The target was a GAF domain-containing protein from Burkholderia.

Target sequence: MRAGRFTDTHTAAYVAAHPHRDEVEILRAMVERTIVACAVASFLGAGHVVRLHDGQRWATPLTSRLDVIMAPLMATGEETLYVRSRDGEGCVGAIRFIYGDRGWNVLGEYDDELTPLLAGALALAASLRQLMSAYFS

Starting nanobody sequence, numbered sequentially rather than by an antibody scheme: EVQLVESGGGLVQPGGSLRLSCAASGFFFHFYTMSWVRQAPGKGLEWIGRIDIGGNTDYNPSLKSLVTISRDNSKNTLYLQMNSLRAEDTATYYCARHDFETYAMDYWGQGTTVTVSS

Structure prediction before any mutation:
Amino acid sequence: MRAGRFTDTHTAAYVAAHPHRDEVEILRAMVERTIVACAVASFLGAGHVVRLHDGQRWATPLTSRLDVIMAPLMATGEETLYVRSRDGEGCVGAIRFIYGDRGWNVLGEYDDELTPLLAGALALAASLRQLMSAYFS
Amino acid sequence: EVQLVESGGGLVQPGGSLRLSCAASGFFFHFYTMSWVRQAPGKGLEWIGRIDIGGNTDYNPSLKSLVTISRDNSKNTLYLQMNSLRAEDTATYYCARHDFETYAMDYWGQGTTVTVSS
Repeated sequence: MRAGRFTDTHTAAYVAAHPHRDEVEILRAMVERTIVACAVASFLGAGHVVRLHDGQRWATPLTSRLDVIMAPLMATGEETLYVRSRDGEGCVGAIRFIYGDRGWNVLGEYDDELTPLLAGALALAASLRQLMSAYFS
Repeated sequence: EVQLVESGGGLVQPGGSLRLSCAASGFFFHFYTMSWVRQAPGKGLEWIGRIDIGGNTDYNPSLKSLVTISRDNSKNTLYLQMNSLRAEDTATYYCARHDFETYAMDYWGQGTTVTVSS
């Protein structure tokens, strides 16, 4: 993942596919997608592979590509990303993504093993939450 | 660390019923598919069934009429209900967590022993 880049072409496609959402909802989705992209990029940067589950079915295959995750992202209000070690250790852990929360909290429950890899995404989420809270207060 | 602890085993009479529990810790239980497996003395492992994250169950066809698997995600607990027990159901019963990709059972409990005898 390139440093400082969390926007993807699939966010633009998401916005285009939802032309009737109000601007606050679109902005929230863009913020949430940026935070998710940061988290996913951190897992991939550690040499892991990931797979997204939408609560009903697998939304992606197991992949090392950020764009494969981001393309179907936000099909449901809650999704789970599973993280697997490429080096054969098996499952590293999973994290719940929760969308549409008033508090701008997209990073939900996650297995403790993921904590070292989530520092950047958690910091980004905290910064964006504070900014968005001030903007819409 | 991932831990699975089975309980509820013991001595039961033929025709009886028993509910086994498996307490999970060290991971978020509701993210994972879980199975029950048993091993009779001197025999190999026999898969009983599994329950996925949506609560859908799949059973060994030879045991389907005798067992029910359920989960309580709020208590991080997996259950095995067994009915109409016979001596051949004497075994050590294990719960196991599945790897989400390969479905291999990556973590196992220590087991709980059920003895069916009059």

All structures and effects on binding described here were computational predictions, and none was measured.

The first candidate carried E101V, in the binder's CDR3 loop, and the predicted result was a loss of binding. E101 had formed a salt bridge with target R51 and rested against target L62 and R84. With valine there, the binder could not be placed reliably on the target. A short, uncharged side chain cannot pair with arginine, which probably accounted for the loss, and E101 was retained.

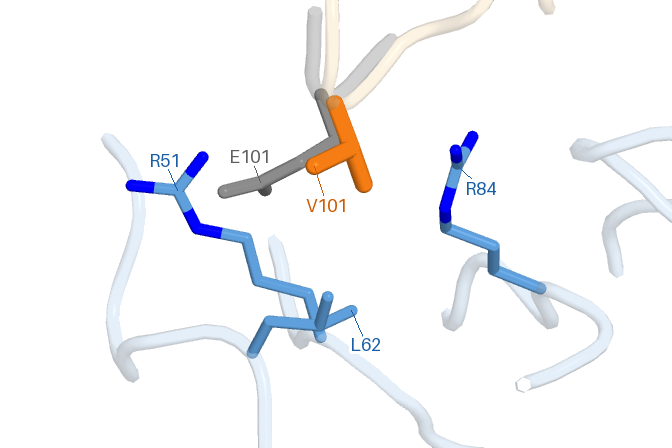
Binder replacement E101V beside target R51, L62 and R84, with the old side chain in gray, the new one in orange and target residues in blue. Only one of the repeated predictions is pictured each time, with dashes for its possible hydrogen bonds; only those that persist from model to model count as bonds in the text.

F100Y, at the adjacent CDR3 position, was expected to weaken the complex. F100 had lain among target R51, W58, L62, Y82, V83, R84 and C91, whereas the tyrosine candidate had no dependable bound structure. The added hydroxyl may have been too bulky or too polar for this site. The starting design remained the running best.

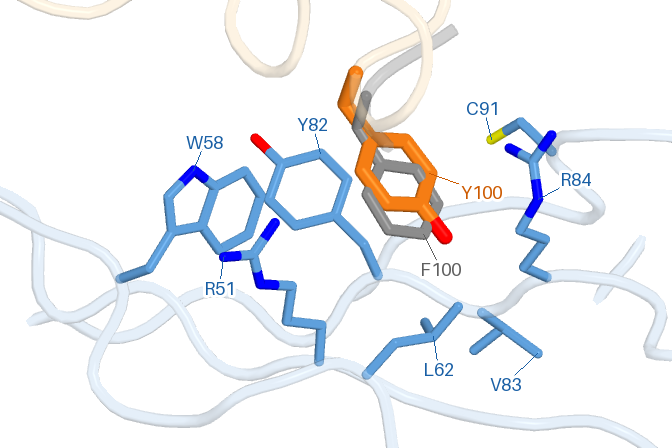
Binder replacement F100Y among target R51, W58, L62, Y82, R84 and C91.

Due to F31R, in CDR1, the modelled interaction was undermined. F31 had packed against target T80, Y82, A94, I95, R96 and E109, with a backbone hydrogen bond to Y82. No convincing arrangement emerged for the arginine candidate, which was set aside. Exchanging a nonpolar ring for a positive charge near target R96 was a plausible cause.

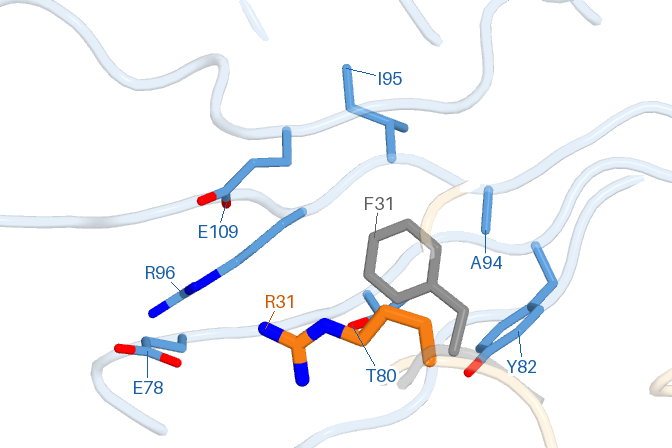
Binder replacement F31R with target E78, T80, Y82, A94, I95, R96 and E109.

Bearing G54Q in CDR2, the binder was predicted to bind more strongly. Glycine had made no lasting contact with the target, but glutamine formed a hydrogen bond to the backbone of target G55. Its amide side chain apparently supplied the reach and polarity needed to engage this target loop. The candidate became the running best.

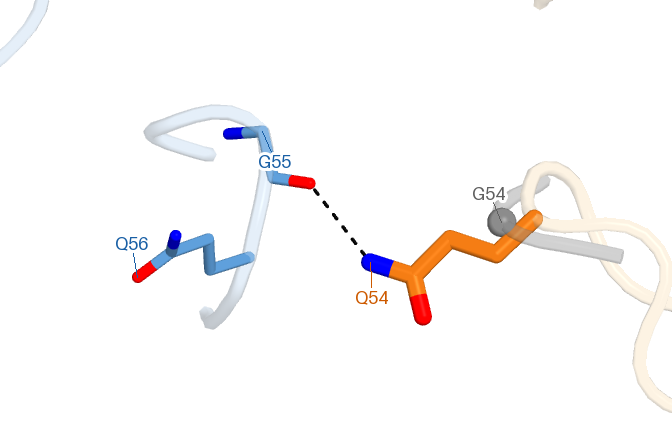
Binder replacement G54Q next to target G55 and Q56.

When the binder took on F29V in CDR1 together with D106K in CDR3, the result was a large improvement in predicted binding. Position 29 had no persistent target contact before or after. D106 had only grazed target C91, whereas K106 hydrogen bonded to the backbone of target E89, an acidic residue whose surroundings may also have suited a positive charge.

Elsewhere, binder G26 gained a backbone-to-backbone hydrogen bond with target D112, and binder F27 and F31 settled against target D111. Binder F31 lost its packing with target Y82, and binder D99 its hydrogen bond to the backbone of target C91. Neither replacement was tested alone, so the gain could not be assigned to either. Both were carried forward.

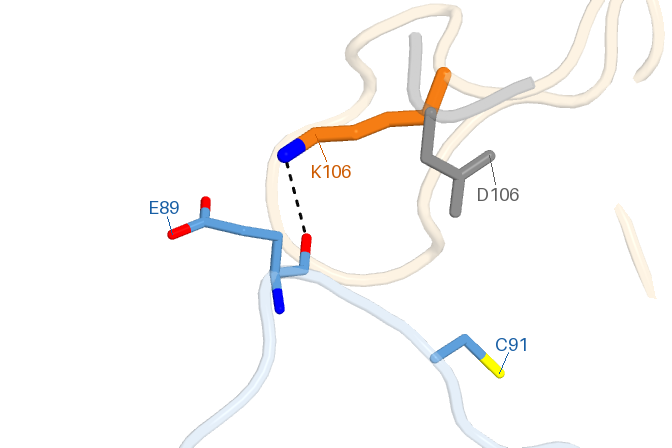
Binder replacement D106K near target E89 and C91.

M105L, in CDR3, was expected to leave the complex essentially unchanged. Neither methionine nor leucine consistently touched the target, so this exchange of similar hydrophobic residues presumably had little to disturb. The running best kept M105.

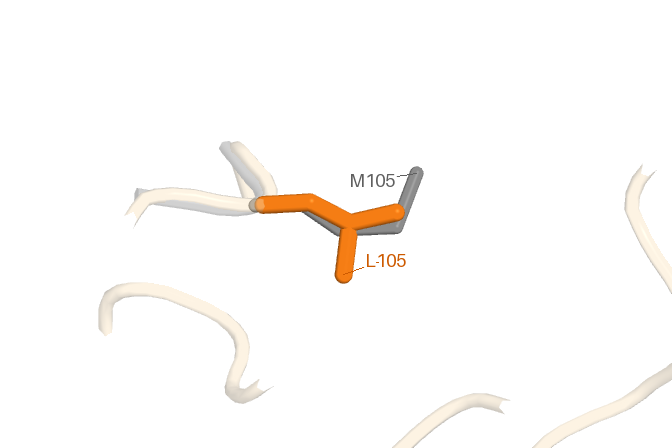
Binder replacement M105L, with no target residue close enough to be drawn.

With G26R and F31D introduced together in CDR1, the computed interaction was severely undermined. Binder G26 had supplied the backbone bond to target D112, and binder F31 had covered target T80, A94, I95, R96, E109 and D111. The candidate yielded no trustworthy complex and was dropped. Aspartate removed the ring and might have been repelled by the nearby acidic residues, while arginine might have restricted the backbone, but their effects could not be separated.

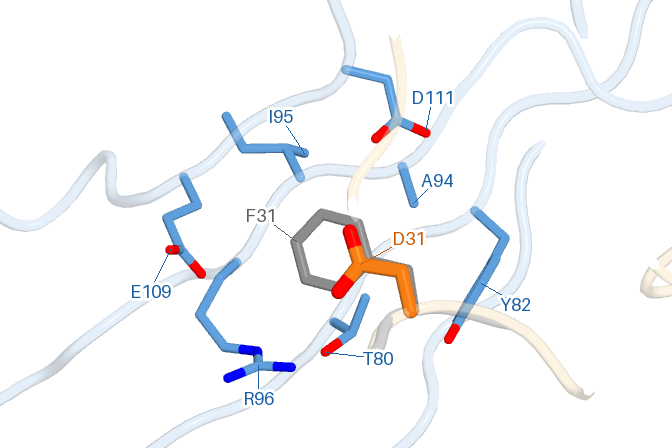
Binder replacement F31D, laid onto the earlier design's pose, with target T80, Y82, A94, I95, R96, E109 and D111.

Bearing F31Y, the binder was predicted to bind far less strongly. Tyrosine preserved the backbone bond to target Y82 and the packing against A94, R96 and E109, and added a hydrogen bond to the E109 backbone. However, it no longer packed against target T80, I95 or D111, and binder H30 lost its hydrogen bond to target E109. Accommodating the hydroxyl seemed to cost more than the new bond repaid, and F31 stayed.

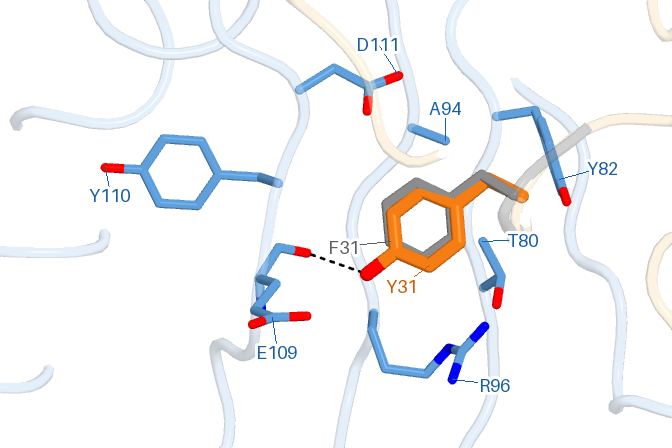
Binder replacement F31Y among target T80, Y82, A94, R96, E109 and D111.

When the binder took on M34L, in CDR1, the result was no appreciable change in predicted binding. Neither side chain made sustained contact with the target, consistent with a position that tolerated a conservative exchange. The replacement was not adopted.

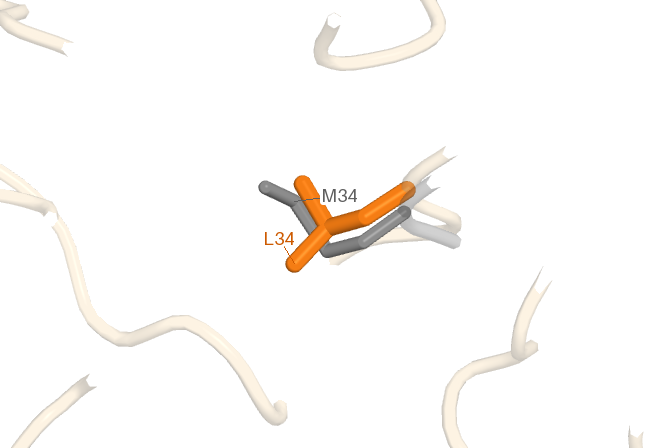
Binder replacement M34L, with no target residue near enough to appear.

Q54K, in CDR2, was expected to weaken the complex. The hydrogen bond from glutamine to the backbone of target G55 disappeared, and lysine merely brushed target G55 and Q56. Taken with the earlier glycine, this suggested that the amide mattered and that length alone was insufficient. Q54 remained in the running best.

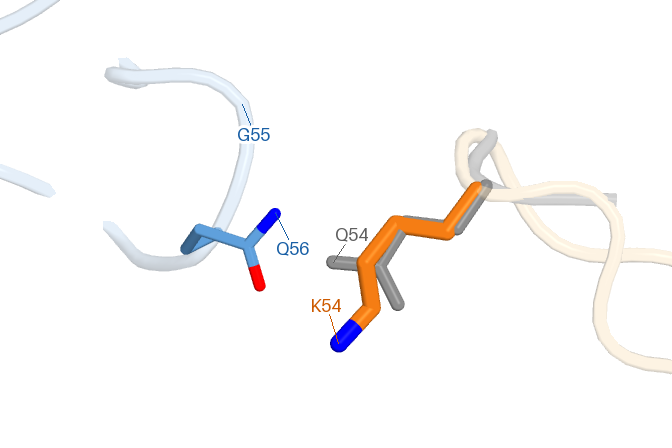
Binder replacement Q54K beside target G55 and Q56.

Due to F28Q, in CDR1, the modelled interaction was greatly undermined. F28 had lain against target E109 and Y110. Glutamine maintained the E109 contact and the backbone hydrogen bond to target D111 but lost Y110, and binder F31 ceased to pack against D111. The ring probably both engaged the target tyrosine and helped seat the surrounding loop. F28 was kept.

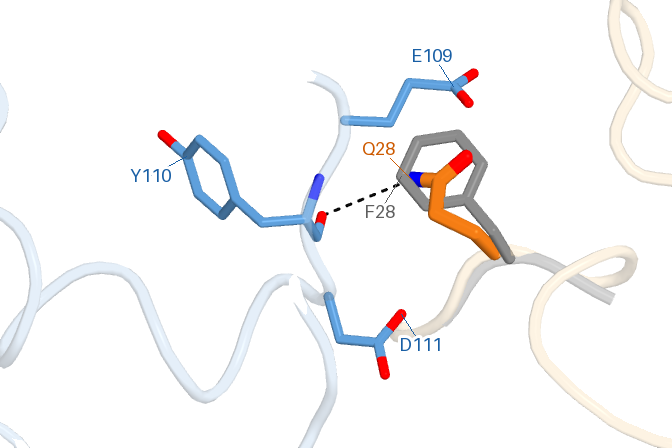
Binder replacement F28Q alongside target E109, Y110 and D111.

Bearing I53H in CDR2, the binder was predicted to bind less strongly. Both isoleucine and the incoming histidine rested against the target's own H53, so the contacts did not explain the difference. The running best retained isoleucine.

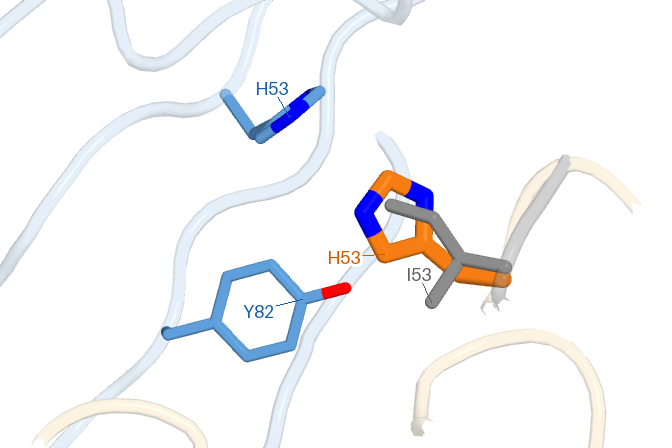
Binder replacement I53H with the target's H53 and Y82.

When the binder took on F100P, in CDR3, the result was an improvement in predicted binding. In the running best, F100 had contacted target W58, L62, Y82, R84 and C91, of which proline kept only W58, Y82 and C91. Broader contact therefore did not explain the gain. The compact proline ring may have fitted the aromatic target residues more comfortably, or restrained the loop in a favorable shape. This candidate became the running best.

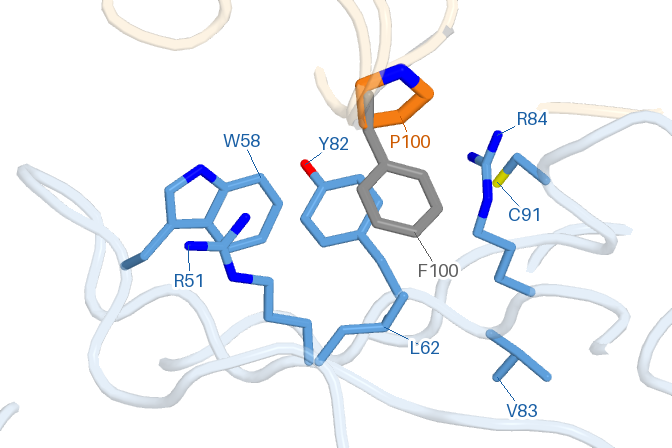
Binder replacement F100P among target R51, W58, L62, Y82, R84 and C91.

P100W, at the same position, was expected to weaken the complex. Tryptophan kept the partners of proline and extended to target R51, L62 and R84, while the salt bridge of binder E101 moved from target R51 to R84. As with tyrosine earlier, added bulk appeared unhelpful, here perhaps because it displaced a neighboring charge pair. P100 was retained.

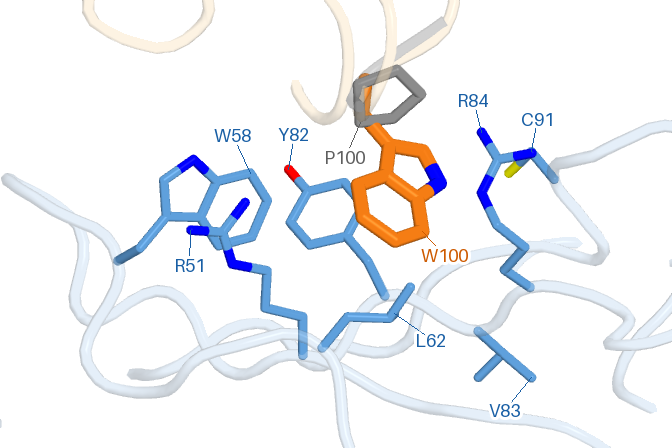
Binder replacement P100W with target R51, W58, L62, Y82, R84 and C91.

Due to F31N, in CDR1, the computed interaction was sharply undermined. Asparagine held the backbone bond to target Y82 and hydrogen bonded to target R96, but the broad packing of the phenyl ring was gone. Binder Y32 gained packing with target A94 and a hydrogen bond to its backbone, while binder F28 lost its backbone bond to target D111. The new contacts apparently could not substitute for the ring, and the candidate was discarded.

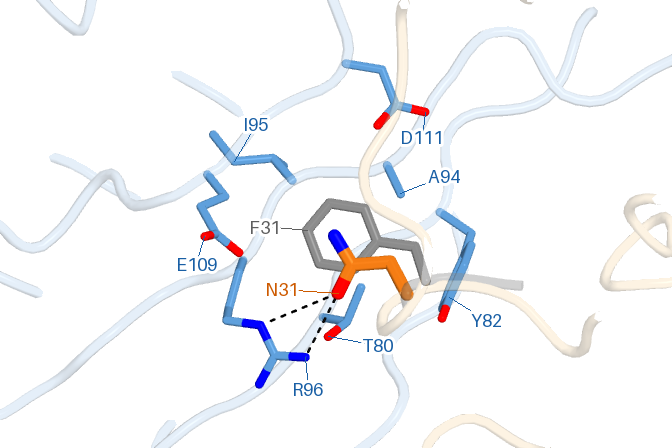
Binder replacement F31N among target T80, Y82, A94, I95, R96, E109 and D111.

The best design overall combined F29V, G54Q, F100P and D106K. Its interface was modelled with confidence, and its predicted binding was far better than that of the starting nanobody.

Final sequence: EVQLVESGGGLVQPGGSLRLSCAASGFFVHFYTMSWVRQAPGKGLEWIGRIDIQGNTDYNPSLKSLVTISRDNSKNTLYLQMNSLRAEDTATYYCARHDPETYAMKYWGQGTTVTVSS

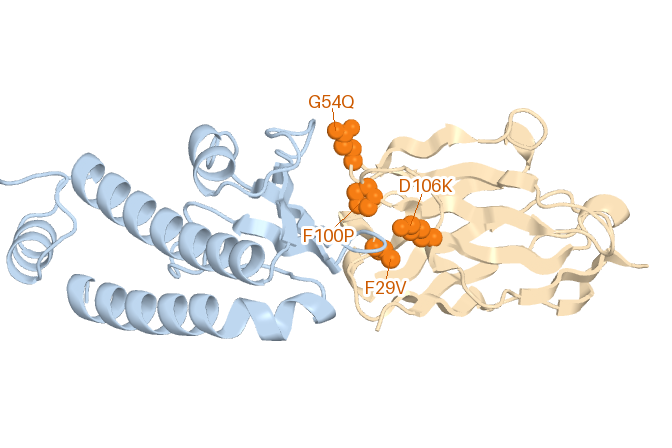
The whole final complex, with the target in pale blue, the binder in pale orange and the side chains that differ from the start as orange spheres.

The predictions favored a binder whose CDR1 laid aromatic side chains across target residues A94 to R96 and E109 to D111. Phenylalanine at binder position 31 outperformed every alternative tried, even tyrosine, and phenylalanine at position 28 was much preferred to glutamine. Around these rings, binder G26, H30 and Y32 hydrogen bonded to target D112, E109 and D111, respectively. In CDR2, the preferred residues were isoleucine at position 53, against target H53, and glutamine at position 54, which in the final model bonded to the backbones of target G55 and Q56.

In CDR3, the predictions favored a compact proline at position 100 against target W58, Y82 and C91, flanked by acidic D99 and E101 in salt bridges with target R84 and R51. Binder K106 reached the backbone of target E89 despite lying near the like charge of target R84, although its benefit was seen only together with V29. Leucine at binder position 34 or 105 offered no advantage. The changes to avoid were polar or charged replacements of F28 and F31, histidine at 53, lysine at 54, aromatics larger than phenylalanine at 100 and valine in place of E101, even where a replacement brought new contacts.